Client: The target is a bacterial SnoaL-like domain-containing protein: MGSYAENDALGRRLHGALVAGDWSAIRAILAYDAQWTLPGDNRISGVVKGADAIVQRIQDIAAYGVRFDLTDILLSRTDMALAVHNTAERDGVMLDERLATICRVQGDKITSIETFLSDVDNMNAFFI

The starting design is a 92-residue minibinder: SWDKLEKLLAELMKDLEKNDDKEAKMAYDWGKHIYEKAKEIRDNPGASEEEREDLYRHLLAWLLIVRQILRDRGEPEDDLIEELREAIRELR

Predicted structure:
Amino acid sequence: MGSYAENDALGRRLHGALVAGDWSAIRAILAYDAQWTLPGDNRISGVVKGADAIVQRIQDIAAYGVRFDLTDILLSRTDMALAVHNTAERDGVMLDERLATICRVQGDKITSIETFLSDVDNMNAFFI
Amino acid sequence: SWDKLEKLLAELMKDLEKNDDKEAKMAYDWGKHIYEKAKEIRDNPGASEEEREDLYRHLLAWLLIVRQILRDRGEPEDDLIEELREAIRELR
Repeated sequence: MGSYAENDALGRRLHGALVAGDWSAIRAILAYDAQWTLPGDNRISGVVKGADAIVQRIQDIAAYGVRFDLTDILLSRTDMALAVHNTAERDGVMLDERLATICRVQGDKITSIETFLSDVDNMNAFFI
Repeated sequence: SWDKLEKLLAELMKDLEKNDDKEAKMAYDWGKHIYEKAKEIRDNPGASEEEREDLYRHLLAWLLIVRQILRDRGEPEDDLIEELREAIRELR
């Protein structure tokens, strides 16, 4: 059972913890100095450094009422890519974004997260 | 091979172009940029490891997003997408 099975299990743990709001479970799979890059020019965009900062950003995003729908996982020995469809409605503004989150994995920890979106303008309009 | 990757990428972009909505157009334009970048790296033996890895990450991200778009439009290209994923893996 190579790194593919381990990375699949890790991706499922991350998404399950996200949906459950299990922030300590998310923290446990992040390297202490992990980074997360989000595109756009809004309240949650940019680079955050550190596992605690990543968890805080996830909490901030969840506070907007976002529903996270995992639609696919693609794997390599060192990377895990999650396809997610995010939806929400807040103050009459709809979030409807398809995204890919590329995680670099070292050992049993995520060391880097980079997110790409289909519609960055929608993200910028929603996260105000 | 590079030739196979470029053919598969171009083929998937043709399928995406059949869709005229905003999200599909944005994905198409992103695919054009990736296609041009792939050719630049193919033709530049001095391209850095960082440049190659950046291309592979963008390709993978683009592929996942395009898969979602096409599935939502009832136009799944699962076989073509899997071939492209394998071509990316072979280059890494």

Where do they meet?

Consultant: Binder helix 3 lies across the target's strands, over a hydrophobic patch that includes L74, A81, A83, A100, I102 and F116. Charged target residues such as D72, R98 and E114 border it, and binder helices 2 and 4 add flanking contacts. All structures and binding effects here come from computation, not measurement.

Client: Binder L64 rests against target L74, A81, A83 and A100. What does L64→A do to the interaction?

Consultant: It is predicted to tighten it, and the mutation is kept. A64 touches only target L74, while binder M26 gains contact with target S118 and binder R85 hydrogen-bonds to the target's L75 backbone. A smaller side chain may let the helix settle better.

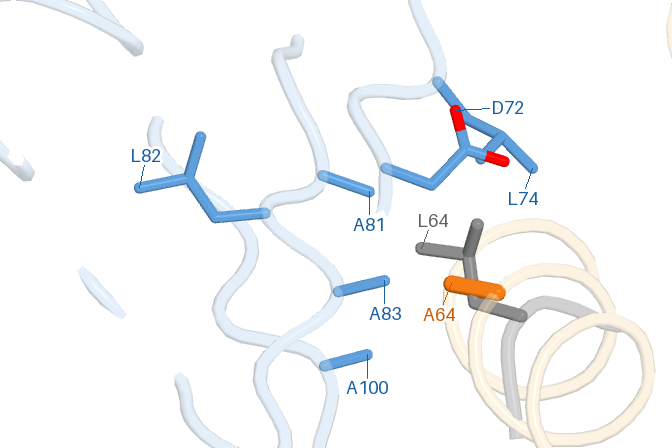
L64→A, with the old side chain gray, the new one orange, and target residues including L74, A81, A83 and A100 blue. Here and below, any dashes link polar atoms that lie close in one sampled model; the text counts only contacts that most of the models share.

Client: Binder R57 touches target I102 and forms a salt bridge with target E114, near the target's positive R104. Is R57→E predicted to strengthen or weaken binding?

Consultant: To weaken it greatly, so R57 stays. No reliable bound arrangement emerges, but the reversal plausibly turns attraction to target E114 into repulsion.

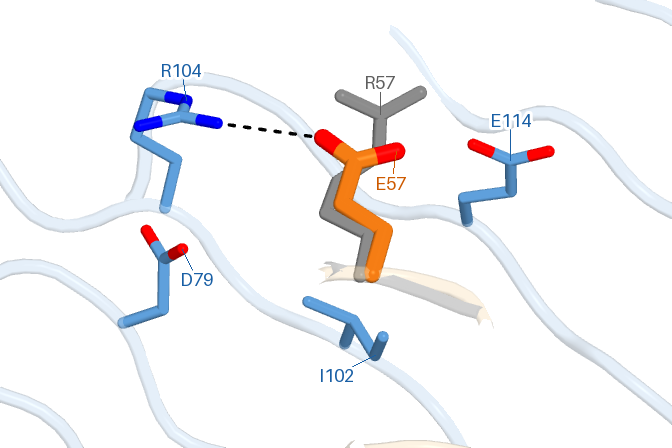
R57→E beside target D79, I102, R104 and E114.

Client: Binder I69 only grazes target R98. Is I69→Y affinity-enhancing, affinity-reducing or neutral?

Consultant: Neutral in the predictions, and not adopted. The tyrosine leans on target R98 and binder Q68 reaches target T71, but these contacts apparently add little.

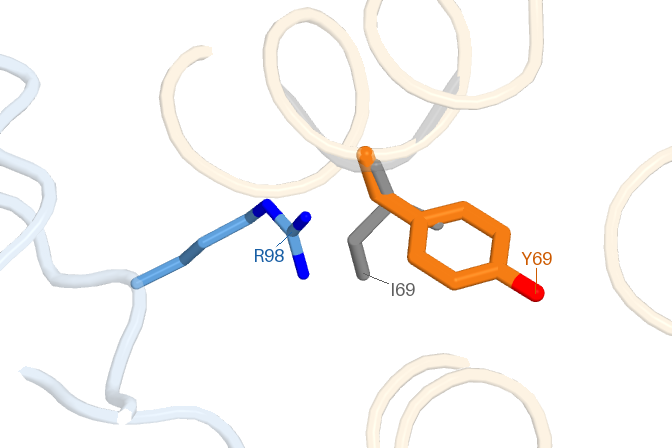
I69→Y beside target R98.

Client: Binder L60 touches target L74 and A81, binder R67 pairs with target D72, and binder I69 skims target R98. Does L60→A/R67→E/I69→K give the target a stronger partner than the best design so far?

Consultant: No, a much weaker one is predicted, and it is dropped. It has no dependable pose. Lost hydrophobic contact and like charges facing target D72 and R98 could all contribute.

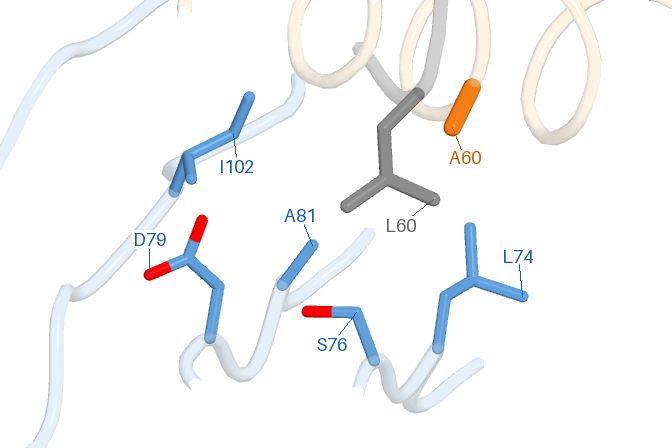
L60→A beside target L74, S76, A81 and I102.

Client: Binder M26, in helix 2, lies against target S118 and D119. How does M26→N affect the interaction?

Consultant: The modelled interaction tightens, so N26 joins A64 in the design. It hydrogen-bonds to the backbone of target S118. A short amide probably suits this polar loop better than a greasy methionine.

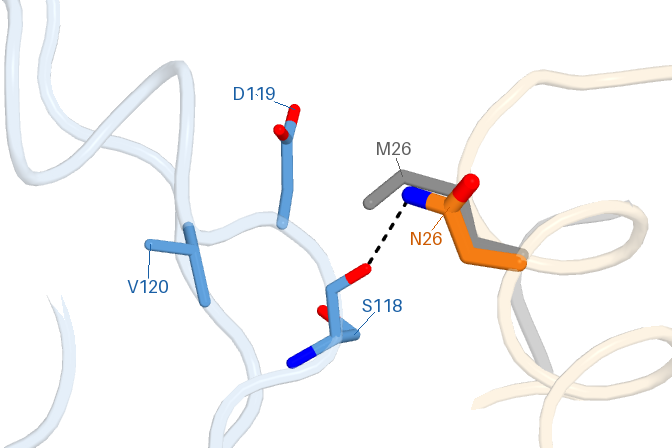
M26→N beside target S118, D119 and V120.

Client: Binder Q68, in helix 3, touches target A83 and R98 and hydrogen-bonds to the target's L99 backbone. Should Q68→M strengthen or weaken binding?

Consultant: Neither; predicted binding stays about the same, and Q68 remains. Methionine loses the hydrogen bond but spreads over target T71, A83, V84, R98 and L99, while binder I65 leaves target S118. The broader packing may offset the losses.

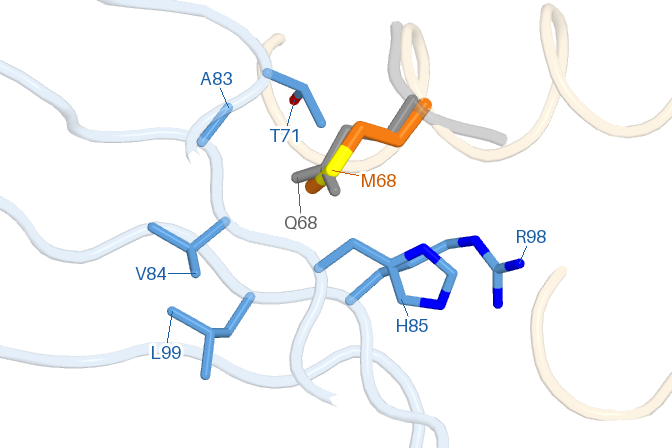
Q68→M beside target T71, A83, V84, R98 and L99.

Client: Binder E23 pairs with target R98 and hydrogen-bonds to target S118. Binder R57 pairs with target E114, and the binder's terminal R92 bonds with target S76, T78 and D79. How would you classify E23→D/R57→E/R92→A?

Consultant: As strongly affinity-reducing by prediction, so it is discarded. D23 keeps those bonds but nears the target's negative D119, E57 faces the target's negative D79 and E114, and A92 hydrogen-bonds through its backbone to target R77. Repulsion is a likely cause, and the earlier R57→E mutant suggests that mutation could suffice.

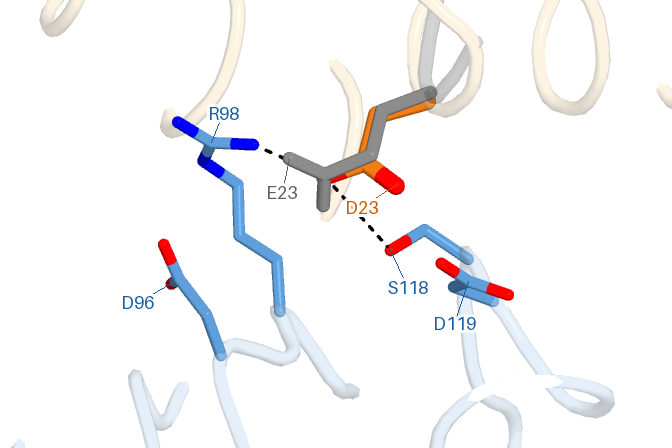
E23→D beside target D96, R98, S118 and D119.

Client: Back to binder Q68, with its hydrogen bond to the target's L99 backbone. Could you check whether Q68→L makes a stronger partner?

Consultant: It makes a weaker one in the predictions, so Q68 stays. Leucine touches target T71, A83, V84 and R98; binder R71 gains target T71, and binder I65 loses target S118. Unlike glutamine and methionine, this shorter, branched side chain misses target L99, which may be the difference.

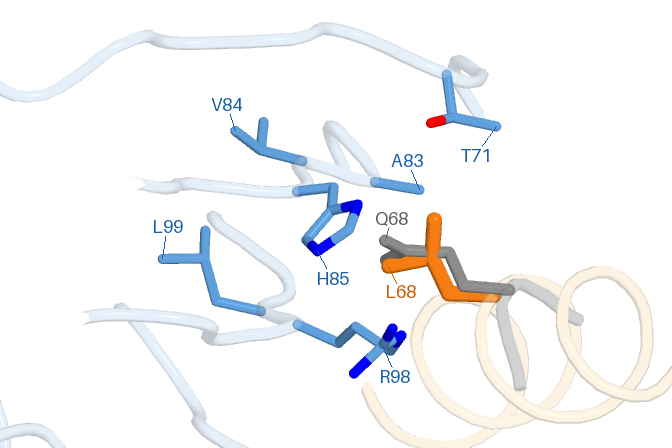
Q68→L beside target T71, A83, V84, R98 and L99.

Client: Binder E23 and R67 form salt bridges with target R98 and D72 respectively, and binder R89, in helix 4, rests on target Y4. What does E23→D/R67→H/R89→G do?

Consultant: It loosens the computed interaction and is set aside. D23 again nears target D119, H67 hardly reaches target D72, and G89 only brushes target R77. Binder K22 also loses its salt bridge to target D121. Shorter side chains may give up useful edge contacts, though no single mutation can be blamed.

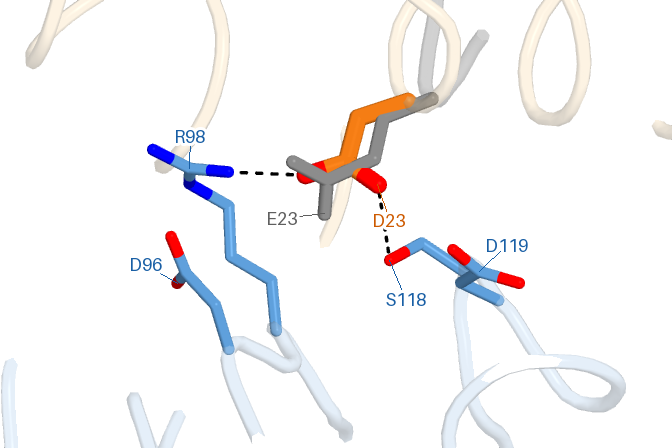
E23→D with target R98, S118 and D119.

Client: Binder N26 and Q68 hydrogen-bond to the target backbone at S118 and L99, and binder R67 pairs with target D72. Is N26→F/R67→A/Q68→Y expected to strengthen or weaken binding?

Consultant: It is expected to weaken it sharply and is not kept. There is no trustworthy pose to inspect. Removing polar anchors while adding bulky rings could spoil the fit.

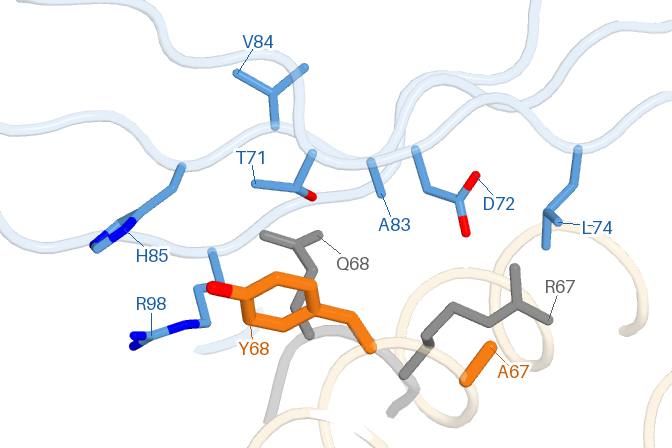
Q68→Y and R67→A beside target T71, D72, A83 and R98.

Client: Binder L60, in helix 3, sits against target L74 and A81. Which class does L60→Y fall into?

Consultant: Affinity-reducing, as modelled, so L60 stays. Tyrosine contacts target S76 instead, suggesting that the larger, more polar ring cannot use leucine's hydrophobic seat.

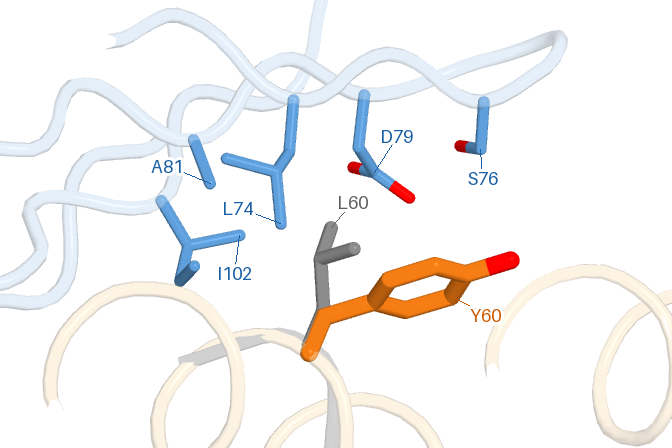
L60→Y beside target L74, S76, D79 and A81.

Client: Binder L63 has only a glancing contact with target L74. Does L63→A give a stronger partner than the best design so far?

Consultant: No, an equivalent one is predicted, and L63 remains. Alanine also just brushes target L74, while binder K22 gains packing against target D121 and binder I65 loses target S118. Position 63 seems peripheral.

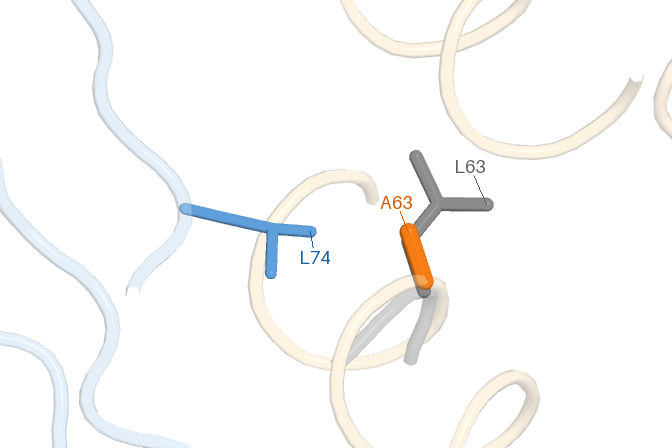
L63→A beside target L74.

Client: Binder A64 now touches target L74 and A83. What happens to the interaction with A64→N?

Consultant: It is predicted to loosen greatly, so A64 stays. Asparagine contacts target L74, A81, A83 and A100, and even hydrogen-bonds to the target's A81 backbone. Like leucine, it may crowd this spot, with the added cost of burying a polar amide among hydrophobic side chains.

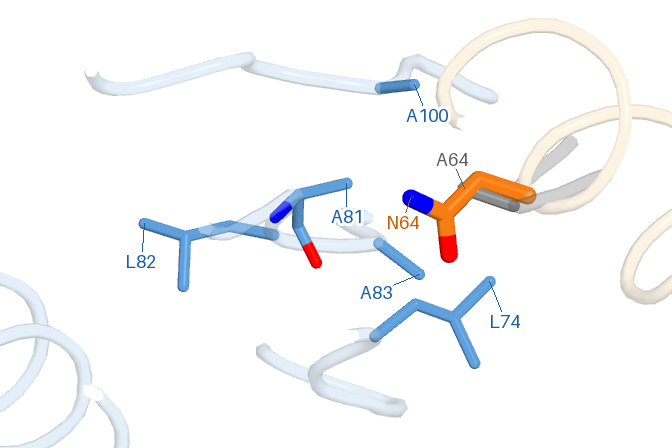
A64→N beside target L74, A81, A83 and A100.

Client: Binder R85, in helix 4, lies on target L74 and hydrogen-bonds to the target's L75 backbone. Does R85→V strengthen or weaken binding?

Consultant: It is predicted to strengthen it and is carried forward. Valine keeps the contact with target L74 without the hydrogen bond. Binder L60 gains target L75 and S76, binder R57 gains target D79, and binder E53 no longer sits near that like-charged aspartate. Binder I65 loses target S118, and binder R92 its bond to target T78. A compact hydrophobic residue may let the surrounding surfaces fit better.

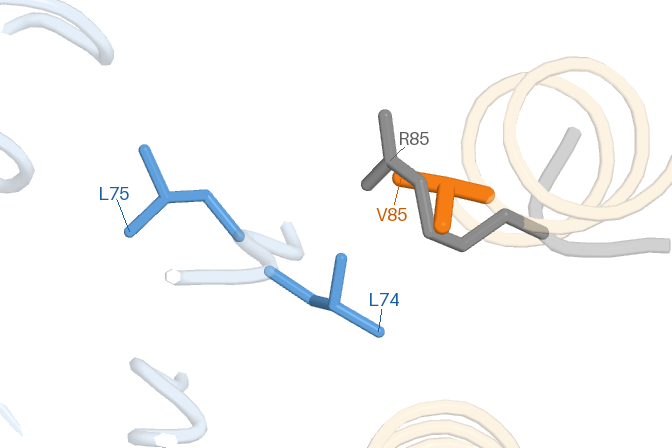
R85→V beside target L74 and L75.

Client: Binder H58 touches target F116, the binder's own D72 pairs with target R98, and binder E75, in a loop, has no lasting target contact. How does H58→N/D72→A/E75→Q classify?

Consultant: As neutral for predicted affinity, and it is not adopted. N58 and A72 scarcely reach those partners, Q75 stays clear of the target, and binder I65 regains target S118. The lost contacts appear dispensable, unless opposing effects cancel.

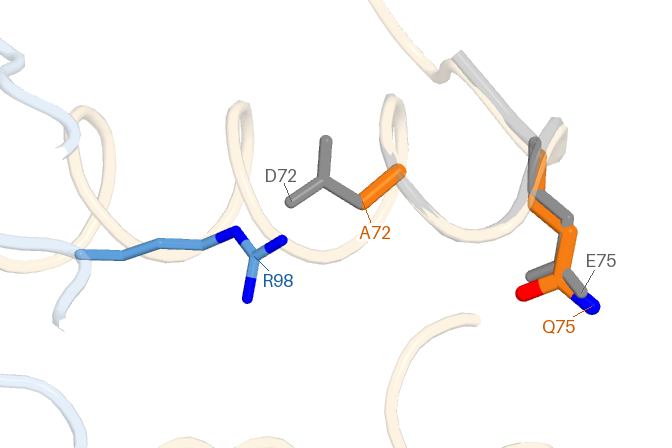
Binder mutations D72→A and E75→Q with target R98.

Client: Binder H58 still touches target F116, binder R67 pairs with target D72, and binder R92 now only skims target R77. Would H58→N/R67→K/R92→Q make a stronger partner?

Consultant: Yes, a stronger one is predicted, and all three mutations are kept. N58 hardly meets target F116, K67 preserves the salt bridge, and Q92 lies against target R77, hydrogen-bonding to its backbone and to target T78. Binder R89 gains target S76, while binder R57 and L60 lose target D79 and L75 respectively. A better hold on the target loop may explain the gain, but no mutant isolates it.

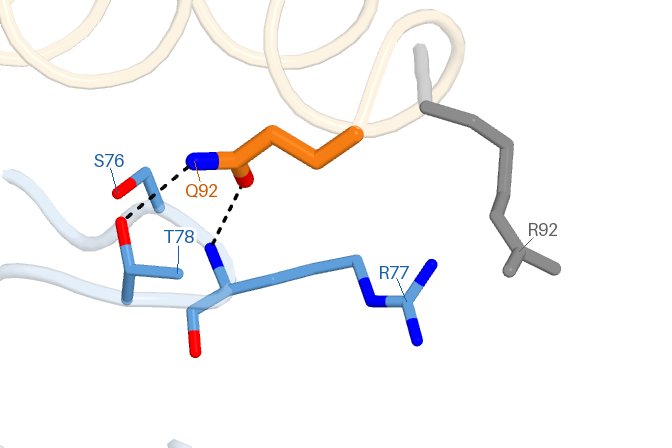
R92→Q beside target S76, R77 and T78.

Client: Binder E82, in helix 4, has no persistent contact with the target. What does E82→R do to the interaction?

Consultant: Nothing notable; the modelled interaction holds, and E82 stays. Arginine finds no steady partner either, which probably explains why the reversal is tolerated, although binder V85 loses contact with target L74.

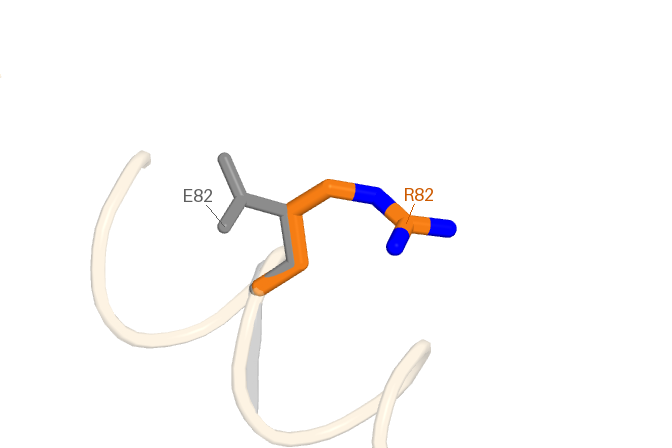
E82→R, with no target residue close enough to be drawn.

Client: Which design is best overall?

Consultant: The one carrying M26→N/H58→N/L64→A/R67→K/R85→V/R92→Q. It is predicted to bind far better than the start, with a confidently modelled interface. Its sequence is: SWDKLEKLLAELMKDLEKNDDKEAKNAYDWGKHIYEKAKEIRDNPGASEEEREDLYRNLLAWLAIVKQILRDRGEPEDDLIEELVEAIRELQ

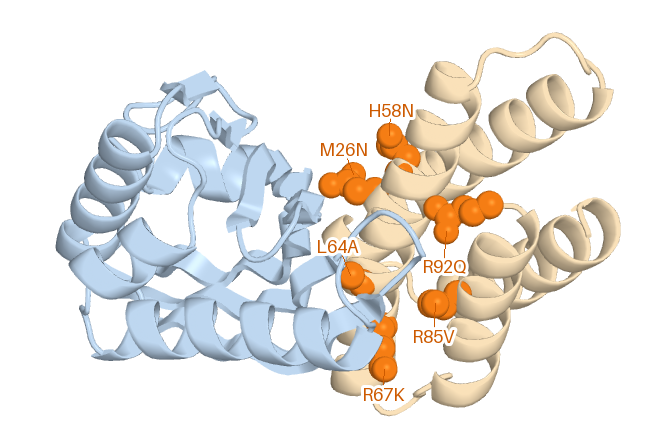
The whole final complex, with the target pale blue, the binder pale orange and side chains that differ from the start as orange spheres.

Client: So what does this target want from a binder?

Consultant: The predictions favor a close-fitting hydrophobic face against its strands: leucine at binder position 60, a small alanine at 64 and a compact valine at 85. Binder W30, A61 and I65 cover target F116 and its surroundings, though no mutant tests them. Binder position 68 does best with a side chain that reaches target L99, either glutamine or methionine.

Around that core, they favor positive residues at binder 57 and 67, facing target E114 and D72, and the final design retains binder K22 and E23 opposite target D119 and R98. Amides appear to suit the target's loops: asparagine at binder 26 and, less certainly, glutamine at 92.

They argue against a negative charge at binder 57, tyrosine at 60, leucine or asparagine at 64 and leucine at 68. Extra contacts alone are a poor guide, since at position 64 the smallest side chain tried gives the best predicted binding.